# Mutating a minibinder against an HTH cro/C1-type domain-containing protein

The target was an HTH cro/C1-type domain-containing protein from Rhodospirillales.

Target sequence: MTNINFNNVINRLKAAGKIKSEADMGNLLGKGPSYVSSRKSKNRPPSLDALTHLAFNLEQDIQEFQDEAREGLASVEEWESASILWELQNEVFAVIRETVQRDRPEVFDRHPELKRMTSWIKD

Starting binder sequence: SNEELARAAQEAFPLLFEDAKRREAGESSSGEGEPLTEEEKEAVFDILDEFRRTILVILFFKLGLA

Backbone model:
């Protein structure tokens, strides 16, 4: 089972300038400032709901970047940051797909297009 | 297909990124790494936009599951 490495993701989000702390990561997951530390102490991955909020927050940032980049307004540093966010989003989708398959497989039965739409990220 | 679109988008992003690096470095008409034309940049950004719309569809389905 693929799990999110919280410290790795936090460090990459910091490098992209998205967060300053572990508490900020909790907010990106749609949870409180202690969510990450609580999950780490229990050796539990983020919930499907939390992963979905993270993917959505990353999507908003990536779309905002693309709009600016199309206008020629994005610096090389901003391209570097966006590259990190896109790579993270791909990893989050892979974890979401595996989480749905493990915990909620009926979702893919009801929405087979959803399974296909996430398969390109990781087999 | 969505798989083909995703692969195209994954190739499109670094293409635009390398073009941005060349433009910031001021390298043009030197013969090293030709800049993309405005038409080429627009076409490649259209691929990224189409991919982002696909991502939004996925996110809307996932939000409905939460």
């Amino acid at each position: 089972m693929t799990n999110i490495n919280f410290n790795n993701v936090i460090n990459r989000l910091k490098a992209a300038g998205k967060i300053k702390s572990e508490a900020d990561m909790g907010n990106l997951l749609g949870k409180g400032p202690s969510y990450v530390s609580s999950r780490k102490s229990k050796n539990r991955p983020p919930s499907l709901d939390a992963l979905t909020h993270l993917a959505f927050n990353l999507e908003q940032d990536i779309q905002e970047f693309q709009d600016e980049a199309r206008e020629g307004l994005a610096s090389v540093e901003e391209w570097e940051s966006a590259s990190i966010l896109w790579e993270l989003q791909n990893e989050v989708f892979a974890v979401i797909r595996e989480t749905v398959q493990r915990d909620r497989p009926e979702v893919f039965d009801r929405h087979p297009e959803l399974k296909r739409m996430t398969s390109w990220i990781k087999d | 297909s969505n798989e083909e679109l995703a692969r195209a988008a994954q190739e499109a992003f670094p293409l635009l990124f390398e073009d941005a690096k060349r433009r910031e470095a001021g390298e043009s008409s030197s013969g090293e790494g030709e800049p993309l034309t405005e038409e080429e940049k627009e076409a490649v950004f259209d691929i990224l936009d189409e991919f982002r719309r696909t991502i939004l569809v996925i996110l809307f389905f996932k939000l409905g599951l939460a």

Nothing was measured in the laboratory: every structure and every change in binding was a prediction.

## 1. Leu16Tyr + Ile58Ala

The Leu16Tyr + Ile58Ala mutant was predicted to engage the target far less strongly than the starting design did, and was discarded. Leu16, in the binder's first helix, had rested on target Trp79, while Ile58, in the second, had lain against target Phe93, Met117 and Trp120. The mutant could not be placed reliably on the target. Tyrosine may have crowded one site or alanine underfilled the other.

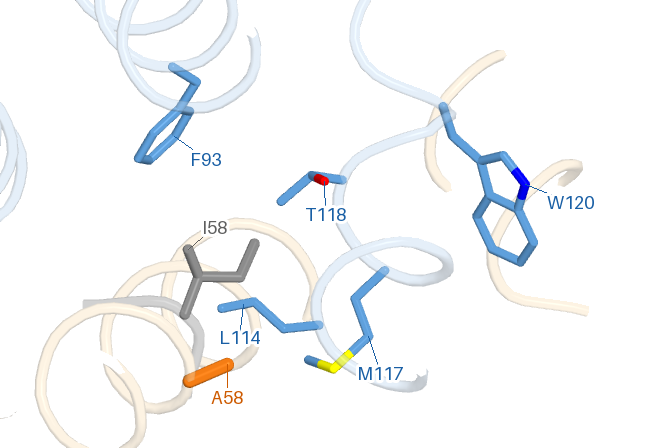
Ile58Ala, with the old side chain gray, the new one orange, and target residues including Phe93, Met117 and Trp120 blue. Here and below, any dashes link polar atoms that lie close in one sampled model; the text follows the consensus of the predictions, so the two can differ.

## 2. Asn2Val

The Asn2Val mutant was computed to bind about as well as the starting design, which was retained. Near the binder's amino terminus, Asn2 had only grazed target Met117, whereas valine settled against both Met117 and Trp120. This added nonpolar contact brought no evident benefit. Elsewhere, binder Asp49 came close to the similarly charged target Asp67.

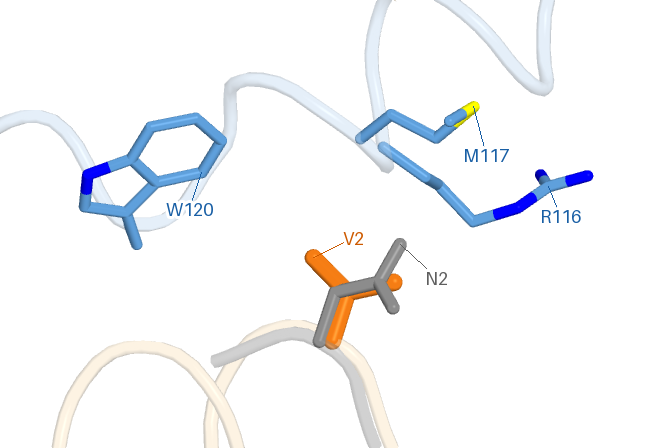
Asn2Val beside target Arg116, Met117 and Trp120.

## 3. Glu42Gln + Ile55Met

With Glu42Gln + Ile55Met, the binder was expected to grip about as tightly as before, and neither mutation was kept. Both lay in the second helix. Glutamine replaced a salt bridge to target Arg70 with hydrogen bonds to its side chain and backbone, which plausibly compensated. Methionine preserved isoleucine's contact with target Phe93 but exchanged Glu59 and Trp120 for Met117.

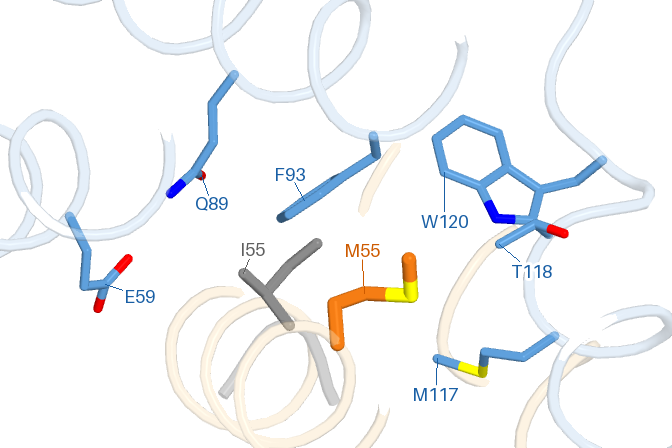
Ile55Met with target Glu59, Phe93, Met117 and Trp120.

## 4. Leu48Gln + Phe51Tyr + Phe61Tyr

As modelled, Leu48Gln + Phe51Tyr + Phe61Tyr engaged the target about as strongly as the starting design did, and was set aside. In the second helix, Gln48 lost most of leucine's packing on target Gln66 and Trp86. The binder shifted, and its residue 51 left target Trp86 and Trp120 for Phe93 and Met117, hydrogen bonding to the latter's backbone. Binder residue 61 had little contact in either form. New hydrogen bonds from the first helix may have helped balance the losses.

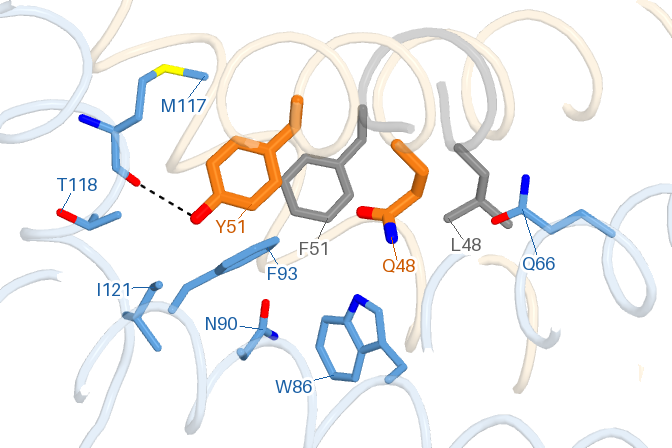
Phe51Tyr and Leu48Gln among target Gln66, Trp86, Phe93 and Met117.

## 5. Glu24Ile + Leu63Ser

The Glu24Ile + Leu63Ser mutant was predicted to bind worse than the starting design and was dropped. Ile24, in the first helix, still touched target Val76 as glutamate had. Late in the second helix, Leu63 had leaned on target Phe56, but serine only brushed target Val107, Arg110 and His111, and the binder moved. Losing a hydrophobic side chain there was a plausible cause, though it was not tested alone.

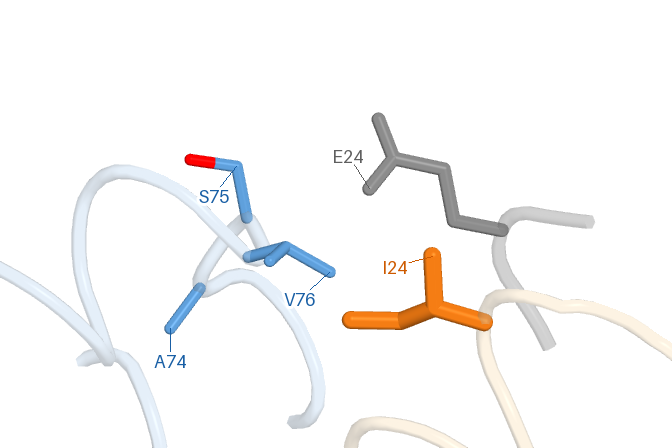
Glu24Ile beside target Ala74, Ser75 and Val76.

## 6. Phe13Tyr + Asp49Gly + Arg52Ala

Once Phe13Tyr + Asp49Gly + Arg52Ala was introduced, the computed grip became far looser, so the starting design stood. Phe13, in the binder's first helix, had nestled among target Phe65, Trp79, Ala82, Ser83 and Trp86. In its second helix, Asp49 and Arg52 had formed salt bridges with target Arg70 and Glu59, respectively. No dependable arrangement emerged for the mutant. Removing both charges probably hurt, but helix-weakening glycine or tyrosine's added hydroxyl could also have contributed.

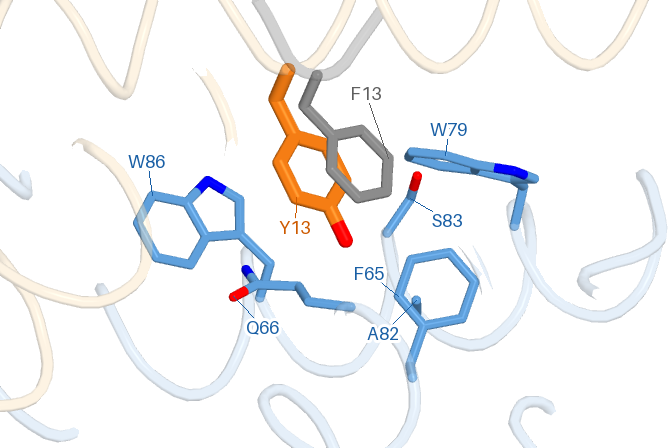
Phe13Tyr among target Phe65, Trp79, Ser83 and Trp86.

## 7. Phe13Arg + Glu42Ala + Phe45Gln

The Phe13Arg + Glu42Ala + Phe45Gln mutant was predicted to engage far less strongly than the starting design did, and was rejected. Binder Phe13 had filled the aromatic pocket, Glu42 had paired with target Arg70, and binder Phe45 had covered target Ala69, Arg70 and Trp79. The new contacts were too uncertain to describe. Burying a charge is costly, and giving up two rings and a salt bridge may have compounded that cost.

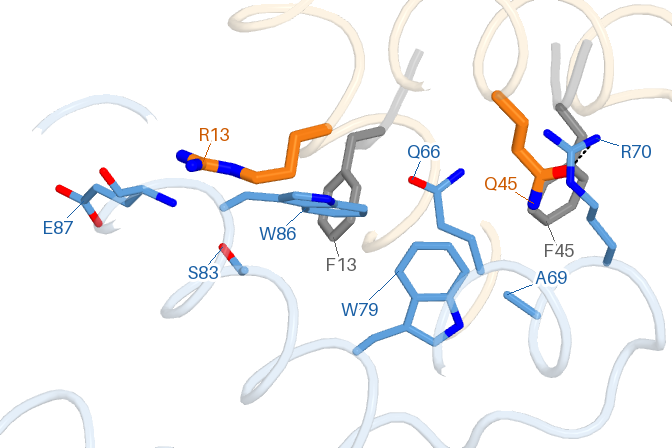
Phe13Arg and Phe45Gln with target Ala69, Arg70, Trp79 and Trp86.

## 8. Asn2Ile + Phe13Trp

The Asn2Ile + Phe13Trp mutant was computed to bind better than the starting design and became the best design so far. Binder Ile2 turned a glancing contact with target Met117 into packing. Trp13 kept phenylalanine's neighbours and added a hydrogen bond to target Ser83. Tryptophan offers a broad ring with an NH donor, which seemed to suit an aromatic pocket containing a serine, although neither mutation was isolated.

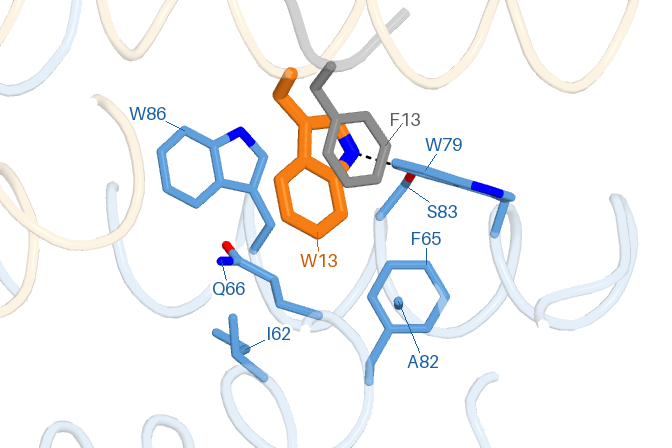
Phe13Trp among target Phe65, Trp79, Ser83 and Trp86.

## 9. Asp46Trp + Arg52Thr

With Asp46Trp + Arg52Thr, the binder was expected to grip more loosely than the best design so far, and the pair was discarded. In the second helix, Trp46 surrendered aspartate's salt bridge to target Arg70 and found no lasting partner. Thr52 hydrogen bonded to target Glu59 and Gln63, but lacked arginine's salt bridge to Glu59 and its reach to Ile62, Gln66 and Trp86. Either lost charge pair could have mattered.

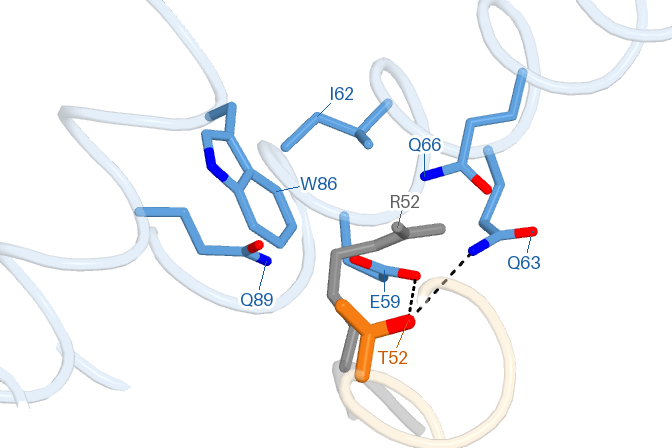
Arg52Thr with target Glu59, Ile62, Gln63 and Gln66.

## 10. Arg52Leu + Leu63Glu

The Arg52Leu + Leu63Glu mutant was predicted to bind worse than the best design so far and was not kept. Binder Leu52 still lay against target Glu59 and Ile62, but could not supply arginine's salt bridge or hydrogen bonds. Binder residue 63, which as leucine had touched target Leu114 in this background, now put a carboxylate against nonpolar target Val107. Both mutations looked chemically mismatched, and their effects could not be separated.

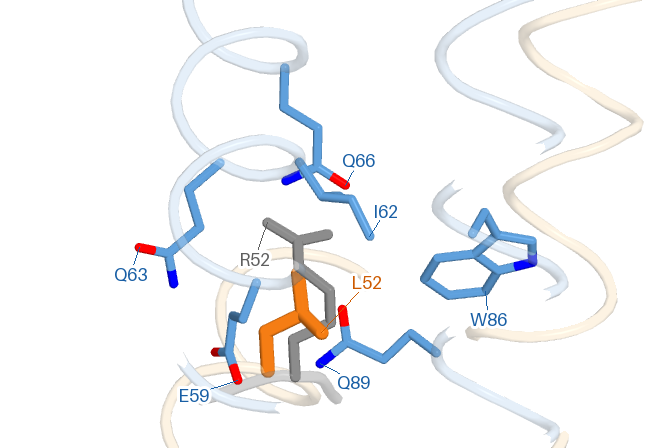
Arg52Leu with target Glu59, Ile62, Gln63 and Gln66.

## 11. Gln10Lys + Phe51Tyr + Leu56Phe

As modelled, Gln10Lys + Phe51Tyr + Leu56Phe engaged the target more strongly than the best design so far did, and all three were carried forward. Binder Tyr51 stayed on target Trp86, left Phe93 and gained a hydrogen bond to Asn90, a partner it had lacked in mutant 4. Further along the helix, binder Phe56 laid a larger side chain on leucine's patch of target Ala55, Phe56, Glu59 and Phe93. Residue 10, in the first helix, remained marginal. The hydrogen bond and the fuller packing were both plausible contributors.

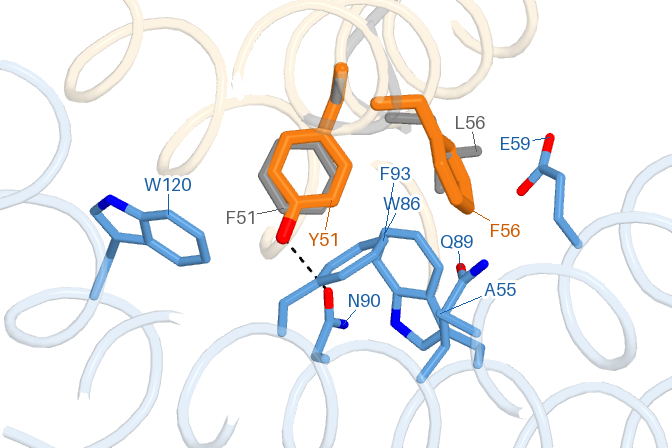
Leu56Phe and Phe51Tyr with target Ala55, Trp86, Asn90 and Phe93.

## 12. Leu63Phe

Once Leu63Phe was made, the binder was predicted to grip more tightly than the best design so far, and the mutation was adopted. Leucine had by now been touching target Val100, Val107 and Leu114, with a backbone hydrogen bond to Arg104. Phenylalanine preserved all of these and also reached target Ile96, Arg97 and Phe108. As the only change it earned the credit, probably by filling this largely hydrophobic pocket more completely.

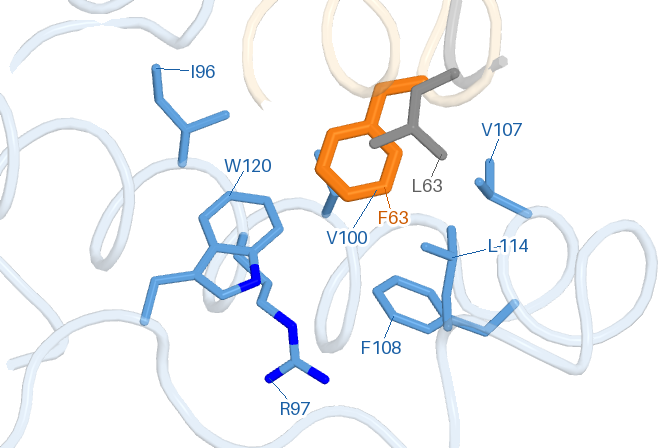
Leu63Phe among target Ile96, Val100, Val107, Phe108 and Leu114.

## 13. Glu32Asn + Phe60Val

The Glu32Asn + Phe60Val mutant was computed to bind about as well as the best design so far and was set aside. Residue 32, in the binder's loop, had no stable target partner before or after. In the second helix, Phe60 had none either, and valine merely skimmed target Phe56. Both positions appeared peripheral.

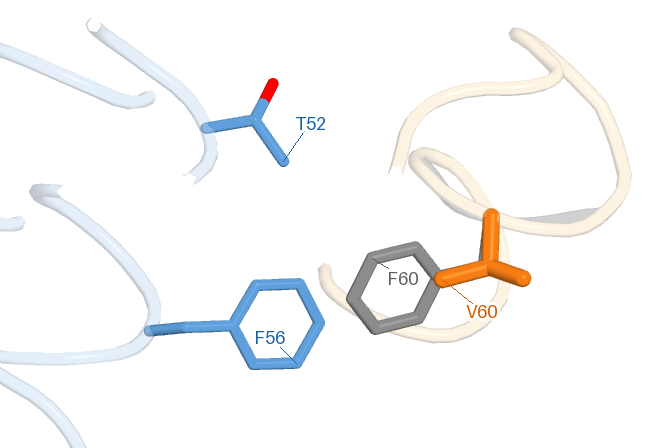
Phe60Val near target Thr52 and Phe56.

## 14. Arg53Ala + Ile55Gln

The Arg53Ala + Ile55Gln mutant was predicted to engage about as strongly as the best design so far did, and was not adopted. Residue 53, in the binder's second helix, made no persistent contact in either form. Gln55 kept isoleucine's contact with target Phe93 but lost Trp120. Glutamine's methylene groups may have supplied enough packing.

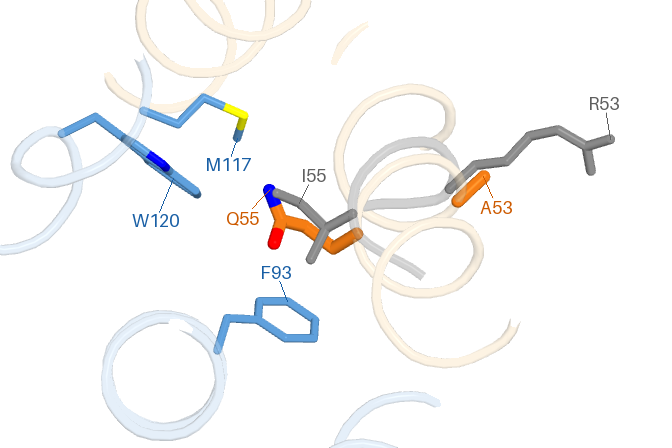
Ile55Gln and Arg53Ala with target Phe93, Met117 and Trp120.

## 15. Arg53Ala

With Arg53Ala alone, the expected grip was about as tight as before, and the best design so far stayed in place. Neither side chain held onto the target, unlike the neighbouring binder Arg52. This suggested that Ile55Gln had been tolerated in its own right in mutant 14.

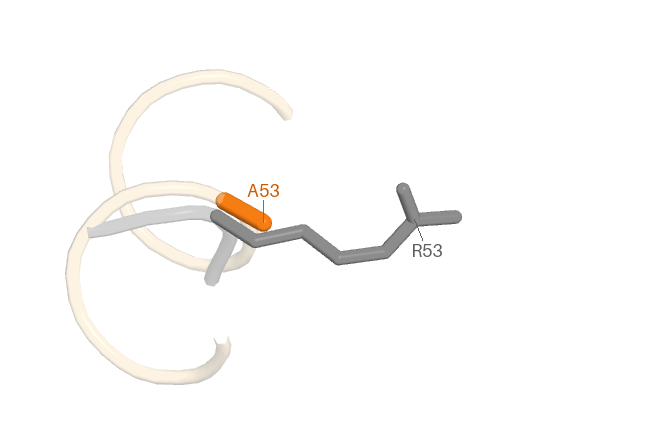
Arg53Ala, with no target residue near enough to be drawn.

## 16. Glu24Ala

The Glu24Ala mutant was predicted to bind about as well as the best design so far and was not kept. Binder Glu24 had rested on target Val76 and hydrogen bonded to its backbone, whereas alanine scarcely reached it. That contact seemed dispensable, which pointed toward Leu63Ser as the trouble in mutant 5, although the substitution and background differed.

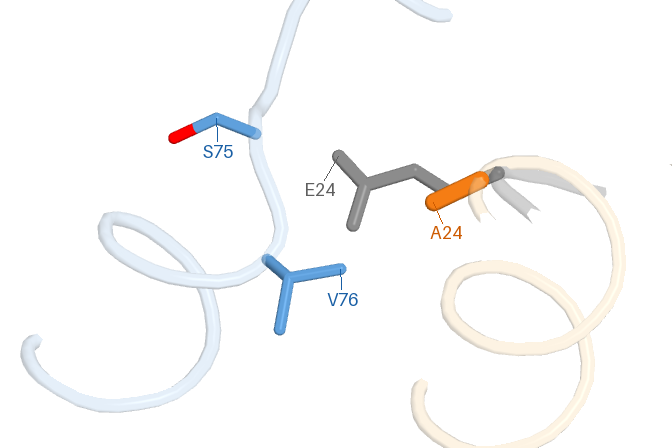
Glu24Ala beside target Ser75 and Val76.

## The final design

The best design overall was mutant 12, carrying Asn2Ile + Gln10Lys + Phe13Trp + Phe51Tyr + Leu56Phe + Leu63Phe. It was predicted to bind far better than the starting design, with a confidently modelled interface.

Final binder sequence: SIEELARAAKEAWPLLFEDAKRREAGESSSGEGEPLTEEEKEAVFDILDEYRRTIFVILFFKFGLA

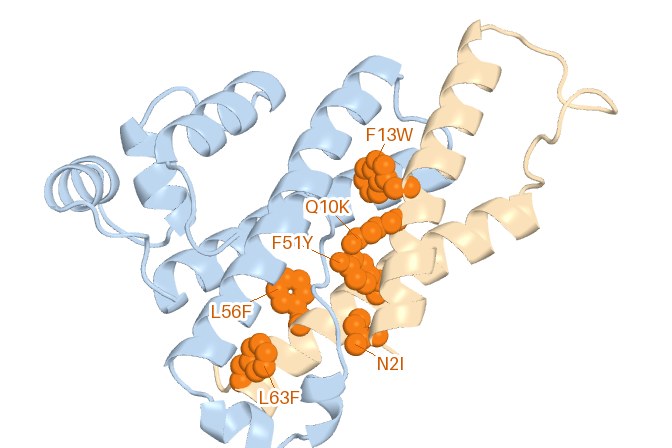
The final complex, with the target pale blue, the binder pale orange, and side chains that differ from the start as orange spheres.

## What this target wanted from a binder

The predictions favored large aromatic side chains on the target's hydrophobic surfaces. The clearest case was binder Phe63, in the pocket around target Val100, Phe108 and Leu114. Supported only in combinations were binder Trp13 by target Trp79, Ser83 and Trp86, binder Tyr51 by target Trp86 and Asn90, and binder Phe56 by target Ala55 and Phe93.

They also favored complementary charges, with binder Arg52 facing target Glu59 and binder Asp46 and Asp49 facing target Arg70. Binder positions 24, 32, 42, 53, 55 and 60 each tolerated at least one substitution.

The changes to avoid were small polar or acidic residues at binder position 63, a charge at 13, replacement of Arg52, and loss of hydrophobic bulk at 45 or 58. Each accompanied weaker predicted binding, though always alongside other mutations.